The target was an HPr family phosphocarrier protein from Priestia, or possibly one domain of it. The site lay mainly on its β-strands, where exposed aromatic and aliphatic side chains sat among acidic ones, and took in a short adjoining loop.

Target sequence: MSNIVSFNLAGSRLTLKEMTYLYKLTKTHGCKIFFYKDLEICNVAELTKLVPFTLTAKKTQETYVVVEGEDISAVTDKVSKLLEKQEQLASI

Starting antibody Fv: VH: QVQLVQSGAEVKKPGASVKVSCKASGYTSLLYLDNWMRQAPGQGLEWMGWIAGFVGQTKYADKFQGRVTFTLDTSISTAYMELSRLRSDDTAVYYCARLGLVPPIEYYWGQGTLVTVSS VL: DVVMTQSPLSLPVTLGQPASISCRSSQSLLSDNGNTLLHWYLQKPGQSPQLLIYKVSNRASGVPDRFSGSGSGTDFTLKISRVEAEDVGVYYCMQSLGGRGTFGQGTKLEIK

Predicted structure:
Amino acid sequence: MSNIVSFNLAGSRLTLKEMTYLYKLTKTHGCKIFFYKDLEICNVAELTKLVPFTLTAKKTQETYVVVEGEDISAVTDKVSKLLEKQEQLASI
Amino acid sequence: QVQLVQSGAEVKKPGASVKVSCKASGYTSLLYLDNWMRQAPGQGLEWMGWIAGFVGQTKYADKFQGRVTFTLDTSISTAYMELSRLRSDDTAVYYCARLGLVPPIEYYWGQGTLVTVSS
Amino acid sequence: DVVMTQSPLSLPVTLGQPASISCRSSQSLLSDNGNTLLHWYLQKPGQSPQLLIYKVSNRASGVPDRFSGSGSGTDFTLKISRVEAEDVGVYYCMQSLGGRGTFGQGTKLEIK
């Protein structure tokens, strides 16, 4: 049974290093991670497409990180912590 | 093989509500939009809106805003459309159609549900 | 809102002859991913719509090669090289930009 968890980036943008981290999570935990905006998705495994996909997002667009897999609790915890650091830095 | 099976035909009186279900099988990703359309007798297709459960988003066509509600139960892969305050011109065949966001990007259609509104 | 306009709305055709249906959109249907999201459906009497052509020119599985789609920008065409009796029904163009399924008015194809 697949499960899905989505994280609203709330205007934040991930660095290439952070996107690469997400990619590595898909390899070590057997899950899929996507960026979603305006009813389109981009798989983080396709980094060359992911960077322009995230750069074309407008400030007012909601962009999400989406995790899908059968046993994703460990991955979703790691993604949540990554995004909490982003939110802390942005709010300072 | 993707299949969408809708609930059976319904006859309703003006002022009532109807809830149509749409159960999907054969689609394994949760990255999809479930669209709802309807077709009145002798008329073309009319878009009612969509639901994207994985991000908690819905979109309703302006004509139906305030009268229609979409819900999704992913545990049983079933989408629901509820239309309230029915009137005779709501008589139509109602379709669900799933747009998968992961390739192949296709629409998969349900068989349609006839809703008849008469006194 | 994207408006989809089909012509003609009624298309009587002699069996074995070609048919052509036009569809115009009120705006470009090009997505951020470089796909043009214009599709063609056939609704046979008493059936749900079935996909014929997706993304302008790609035939769906099982669709005979006498069906072809073309176009760019806002102008699109569905062609049937030789109409057969099984081709009777209502043809719709549909755009899916932004996930919104907007249909043209339909073109009723009949054998005369």
């Amino acid at each position: 049974m697949s499960n899905i968890v989505s994280f609203n980036l709330a205007g934040s943008r991930l660095t290439l290093k952070e996107m690469t981290y997400l990619y590595k999570l898909t390899k070590t935990h057997g899950c899929k991670i996507f960026f979603y905006k305006d009813l389109e998705i981009c798989n983080v495994a396709e980094l060359t497409k992911l960077v322009p996909f995230t750069l074309t997002a407008k400030k007012t667009q909601e962009t999400y990180v989406v995790v899908e897999g059968e046993d994703i609790s460990a991955v979703t915890d790691k993604v949540s912590k990554l995004l909490e650091k982003q939110e802390q830095l942005a709010s300072i | 093989q993707v299949q969408l099976v809708q609930s059976g035909a319904e006859v309703k009186k003006p002022g009532a509500s109807v809830k149509v279900s749409c159960k999907a099988s054969g689609y394994t990703s949760l990255l999809y939009l479930d669209n709802w359309m309807r077709q009145a007798p002798g008329q073309g297709l009319e878009w009612m809106g969509w639901i994207a459960g994985f991000v908690g988003q819905t979109k309703y066509a302006d004509k139906f805003q305030g009268r229609v509600t979409f819900t999704l139960d992913t545990s049983i892969s079933t989408a629901y459309m509820e239309l309230s305050r029915l009137r005779s011109d709501d008589t139509a065949v109602y379709y669900c159609a799933r747009l998968g966001l992961v390739p192949p990007i296709e629409y998969y259609w349900g068989q349609g549900t006839l809703v008849t509104v008469s006194s | 809102d994207v408006v989809m306009t089909q012509s003609p709305l009624s298309l009587p055709v002699t069996l074995g002859q070609p048919a052509s249906i036009s569809c115009r959109s009120s705006q470009s249907l090009l997505s951020d991913n470089g796909n043009t999201l214009l599709h063609w459906y056939l609704q046979k009497p008493g059936q749900s719509p079935q996909l014929l052509i997706y993304k302008v020119s790609n035939r769906a599985s099982g669709v005979p090669d006498r069906f072809s789609g073309s176009g760019s920008g806002t102008d699109f065409t569905l062609k049937i090289s030789r109409v057969e009796a099984e081709d009777v029904g209502v043809y719709y163009c549909m755009q899916s930009l932004g996930g919104r399924g907007t249909f043209g008015q339909g073109t009723k194809l009949e054998i005369k």

All structures and binding outcomes here were predicted by computation, and none was measured. Residues were numbered sequentially along each chain, without an antibody numbering scheme.

At the start, the heavy-chain loops covered target Ile4, Phe34, Tyr36, Leu39, Ile41, Tyr64 and Val66 and hydrogen-bonded to target Glu68, while CDR-L1 met target Glu40. This design served as the first lead, and each mutant was built on and compared with the current lead.

The short version for heavy-chain F54W: predicted binding was far worse. In CDR-H2, Phe54 had rested against target Ile4, Tyr36 and Val66 and made a backbone hydrogen bond to target Ser6. The tryptophan mutant could not be placed reliably, so its contacts were unknown. The larger ring may not have fitted there. Phenylalanine was kept.

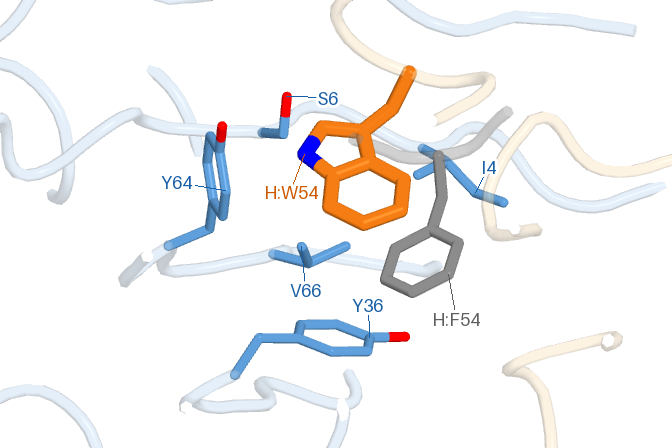
Heavy-chain F54W near target Ile4, Ser6, Tyr36 and Val66, with the old side chain gray, the new one orange and target residues blue. The close-ups each come from a single predicted structure, whose polar contacts are dashed; the discussion ignores those that don't recur across predictions.

According to the structural model, light-chain N33L increased binding to the target. Asn33 in CDR-L1 had touched only target Glu40, whereas leucine also reached Phe53 on a target helix. Light-chain Asp32 gained contact with target Thr56, and light-chain Leu37 with target Glu40, while heavy-chain Ser29 lost its hydrogen bond to target Glu68. Replacing asparagine may have let the loop settle more favorably. This mutant became the current lead.

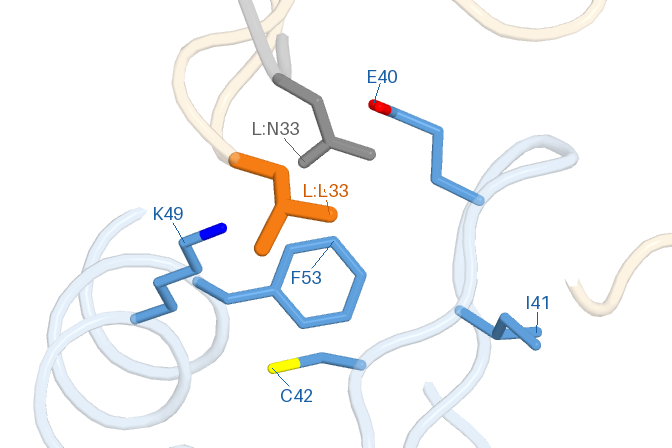
Light-chain N33L with target Glu40, Cys42, Lys49 and Phe53.

The predicted affinity conferred by heavy-chain V55I roughly equaled that of the current lead. Both side chains at this CDR-H2 position lay against target Tyr36 and Tyr64, so the extra carbon found no new partner. Heavy-chain Gln57 lost its hydrogen bond to target Tyr36, and heavy-chain Leu30 its contact with target Ser2. Valine stayed.

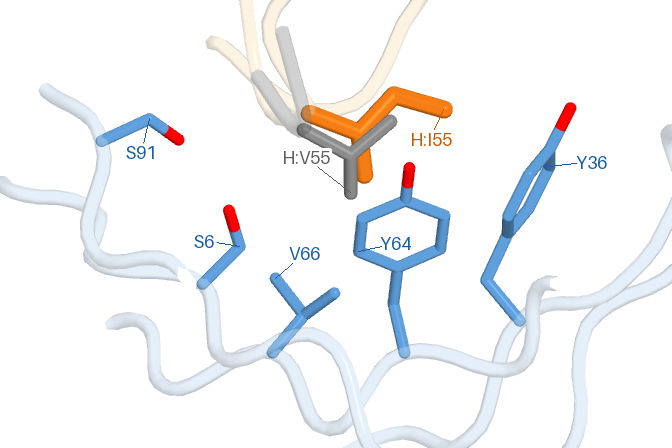
Heavy-chain V55I with target Tyr36, Tyr64, Val66 and Ser91.

The modelled interface after heavy-chain Y107E was plausibly more stable. Neither tyrosine nor glutamate at this CDR-H3 position touched the target consistently, so the contacts did not explain the gain. An indirect effect on loop shape or charge was possible. The mutation joined light-chain N33L in the current lead.

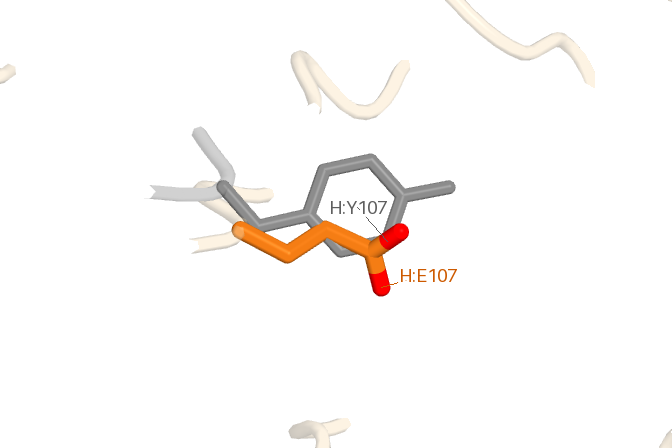
Heavy-chain Y107E, with no target residue close enough to be drawn.

In this model, heavy-chain V55I, repeated on the updated lead, appeared to leave the antibody no better or worse at binding. Isoleucine again kept valine's contacts with target Tyr36 and Tyr64. The hydrogen bond from heavy-chain Gln57 to target Tyr36 disappeared, as did the contact between light-chain Asp32 and target Thr56. The mutation was set aside.

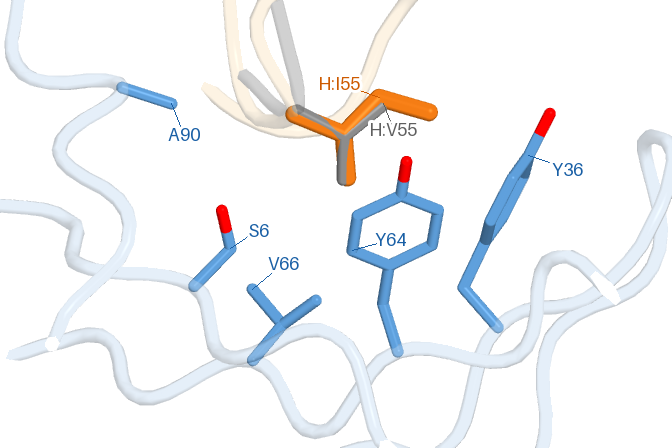
Heavy-chain V55I with target Tyr36, Tyr64, Val66 and Ala90.

Next came light-chain L37I, which tended to leave predicted binding alone. Leu37 in CDR-L1 had leaned on target Glu40, and isoleucine, which branches closer to the backbone, only grazed it. That contact probably contributed little. Leucine was retained.

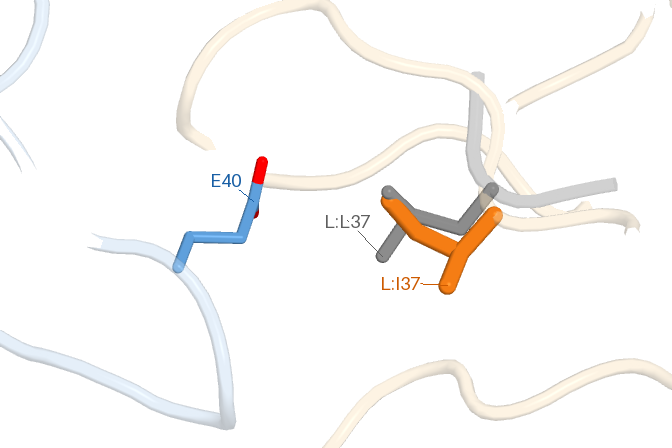
Light-chain L37I beside target Glu40.

The short version for light-chain G98N: likely no change in computed binding. Glycine and asparagine at this CDR-L3 position both made only marginal contact with target Asp38, and the added amide formed no steady interaction. The current lead stood.

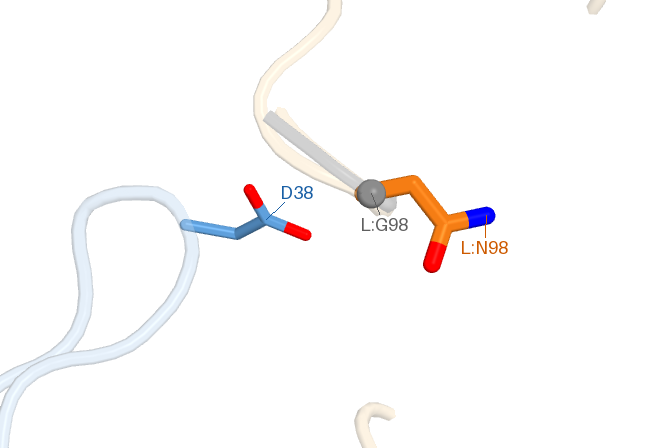
Light-chain G98N beside target Asp38.

According to the structural model, light-chain L33S left binding essentially unaffected. Leucine's packing against target Glu40 and Phe53 gave way to glancing contacts with target Lys37, Glu40 and Gln61. Light-chain Asp32 gained a salt bridge to target Lys58, and heavy-chain Leu30 traded contact with target Ser2 for a backbone hydrogen bond to target Glu68. Heavy-chain Leu31 left target Ile41, and heavy-chain Lys59 lost its salt bridge to target Asp38. Either these shifts balanced out or the hydrophobic contact was dispensable. Leucine stayed.

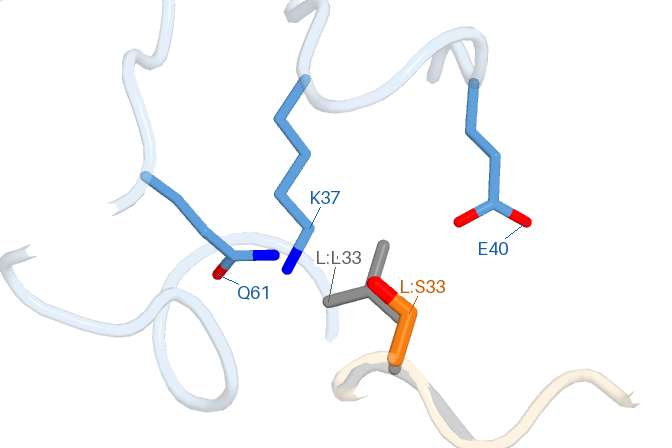
Light-chain L33S, with the old binder laid onto the new pose, near target Lys37, Glu40 and Gln61.

The predicted affinity conferred by heavy-chain F54V trailed that of the current lead. Valine kept the contact with target Ile4 and the backbone hydrogen bond to target Ser6, but no longer reached target Tyr36 or Val66. Heavy-chain Leu31 and Lys59 also lost their respective contacts with target Ile41 and Asp38. With both a larger and a smaller residue disfavored, phenylalanine seemed to match the available space, and it was kept.

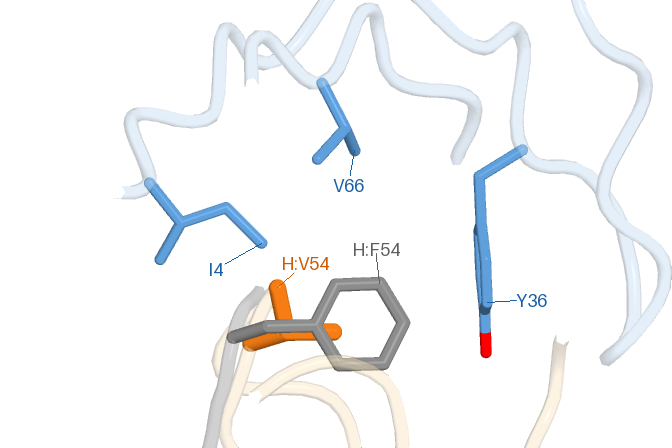
Heavy-chain F54V with target Ile4, Tyr36 and Val66.

The modelled interface after light-chain L33F was plausibly as stable as before. The ring preserved leucine's contacts with target Glu40 and Phe53 and added target Phe35, Lys37 and Cys42. Light-chain Asp32 moved from target Thr56 to Phe53, and heavy-chain Leu30 left target Ser2. Since serine, leucine and phenylalanine fared alike, extra bulk seemed to offer little here. The lead was unchanged.

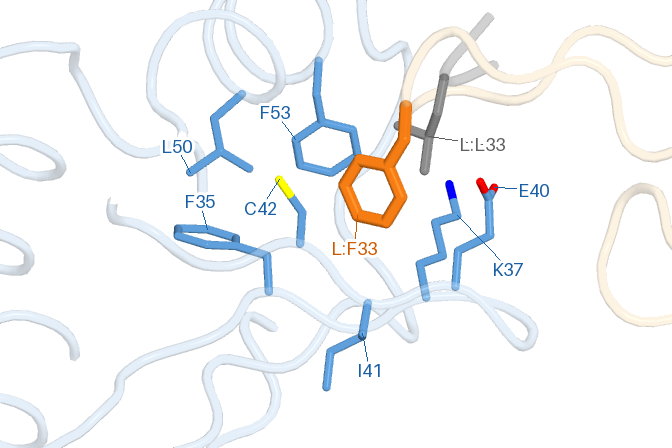
Light-chain L33F with target Phe35, Lys37, Glu40, Cys42 and Phe53.

In this model, light-chain D32H appeared to make binding neither better nor worse. Asp32 in CDR-L1 had formed a salt bridge with target Lys37 and touched target Thr56, whereas histidine merely brushed that lysine. Surface salt bridges often barely repay the cost of shedding water, which could account for the tolerance. Aspartate was retained.

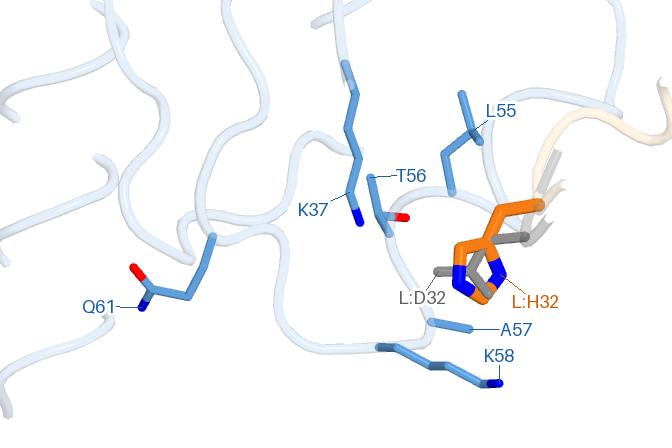
Light-chain D32H with target Lys37, Thr56, Lys58 and Gln61.

Then came heavy-chain Q57K, which tended to leave predicted binding where it was. Gln57 in CDR-H2 had hydrogen-bonded to target Tyr36 and Glu62. Lysine instead formed a salt bridge with that glutamate and lay against target Tyr64. Light-chain Asp32 gained a hydrogen bond to target Gln61, and heavy-chain Leu30 lost target Ser2. It looked like an even exchange, and glutamine stayed.

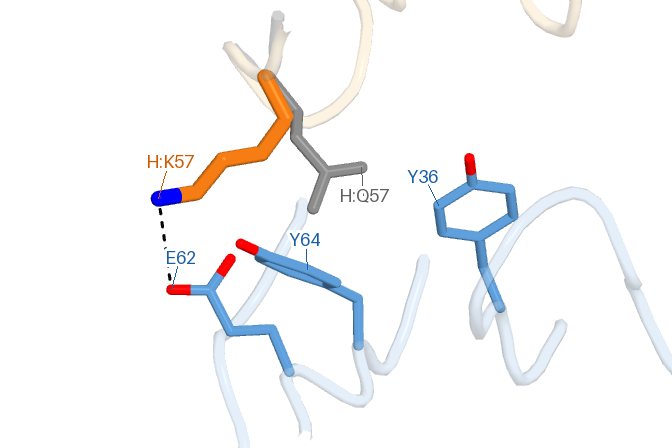
Heavy-chain Q57K with target Tyr36, Glu62 and Tyr64.

The short version for light-chain G99N: computed binding was likely unchanged. Gly99 in CDR-L3 had scarcely reached target Asp38 and Leu39, while asparagine contacted both and hydrogen-bonded to the aspartate. However, heavy-chain Lys59 lost its salt bridge to that same residue, perhaps cancelling the benefit. Heavy-chain Gln57 switched a hydrogen bond from target Tyr36 to Tyr64, and light-chain Asp32 gained one to target Gln61. Glycine was kept.

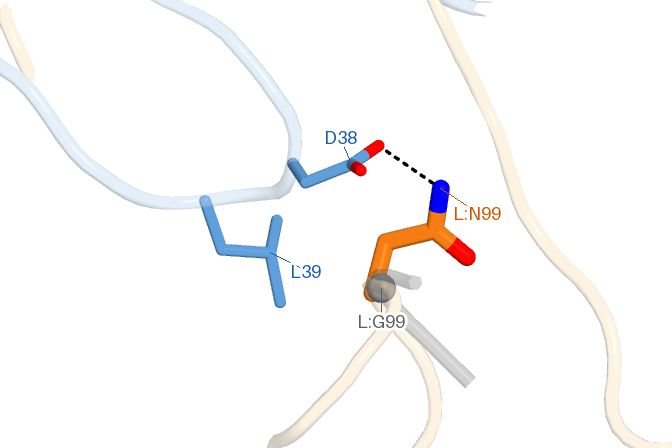
Light-chain G99N with target Asp38 and Leu39.

According to the structural model, heavy-chain L33V increased binding to the target. Both residues at this CDR-H1 position sat against target Leu39. The new contacts arose elsewhere, with light-chain Asp32 packing against target Lys37 and light-chain Leu33 against target Cys42. The shorter side chain may have let the antibody seat more closely around the target loop. This mutant became the current lead.

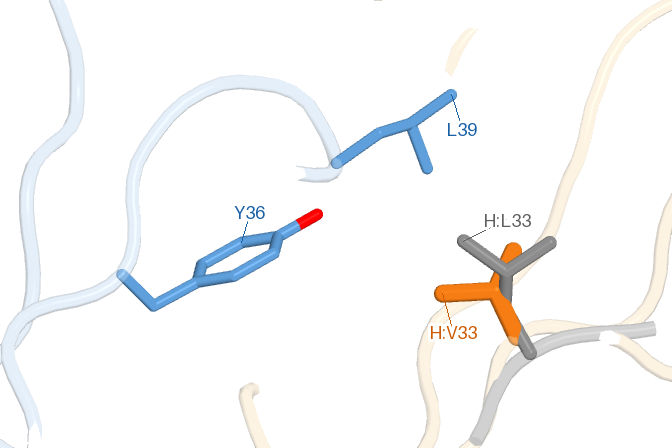
Heavy-chain L33V with target Tyr36 and Leu39.

The predicted affinity conferred by heavy-chain L30K about matched that of the current lead. Leu30 in CDR-H1 had covered target Ser2, Asn3 and Ile4. Lysine still touched target Ile4 and hydrogen-bonded to the backbone of target Ser2, apparently offsetting the lost packing. The mutation was not carried forward.

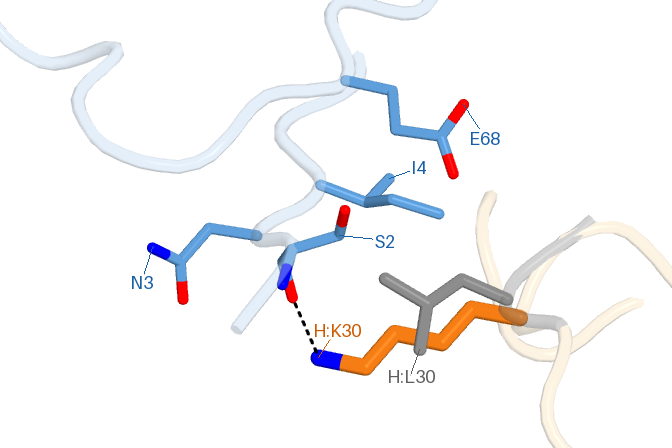
Heavy-chain L30K with target Ser2, Asn3, Ile4 and Glu68.

The best design overall combined heavy-chain L33V/Y107E with light-chain N33L. It was predicted to bind far better than the starting antibody, and its interface was modelled with confidence.

Final sequence: VH: QVQLVQSGAEVKKPGASVKVSCKASGYTSLLYVDNWMRQAPGQGLEWMGWIAGFVGQTKYADKFQGRVTFTLDTSISTAYMELSRLRSDDTAVYYCARLGLVPPIEEYWGQGTLVTVSS VL: DVVMTQSPLSLPVTLGQPASISCRSSQSLLSDLGNTLLHWYLQKPGQSPQLLIYKVSNRASGVPDRFSGSGSGTDFTLKISRVEAEDVGVYYCMQSLGGRGTFGQGTKLEIK

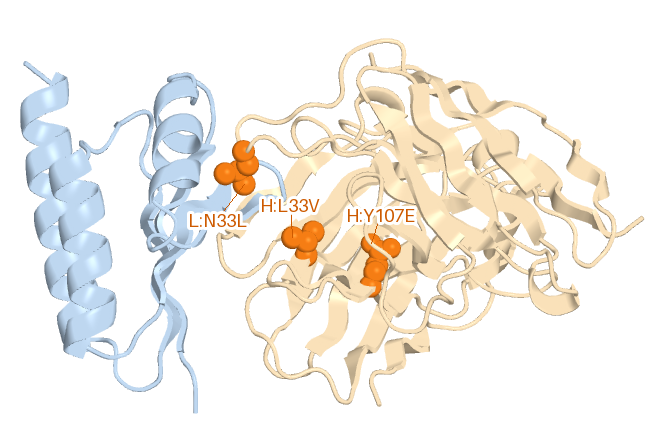
The whole final complex, with the target pale blue, the binder pale orange and the side chains that differ from the start as orange spheres.

Taken together, the predictions favored hydrophobic heavy-chain coverage of the target's strands. The clearest preference was for heavy-chain Phe54 against target Ile4, Tyr36 and Val66. Heavy-chain Leu31, Trp50, Leu101 and Val102 extended the nonpolar surface but were never varied. Valine sufficed at heavy-chain position 55 and was preferred to leucine at heavy-chain position 33, beside target Leu39. Glutamate was preferred to tyrosine at heavy-chain position 107, despite making no steady contact.

Around that core, the favored design offered polar partners to charged target residues: heavy-chain Gln57 to Glu62, heavy-chain Lys59 to Asp38, light-chain Ser31 and Asn35 to Glu40, and light-chain Asp32 to Lys37. Where tested, this rim tolerated substitution, and added contacts alone did not improve predicted binding. Light-chain position 33 accepted leucine, serine or phenylalanine, with asparagine the less favored choice. Above all, the predictions argued against replacing heavy-chain Phe54 with the smaller valine or, still more, the bulkier tryptophan.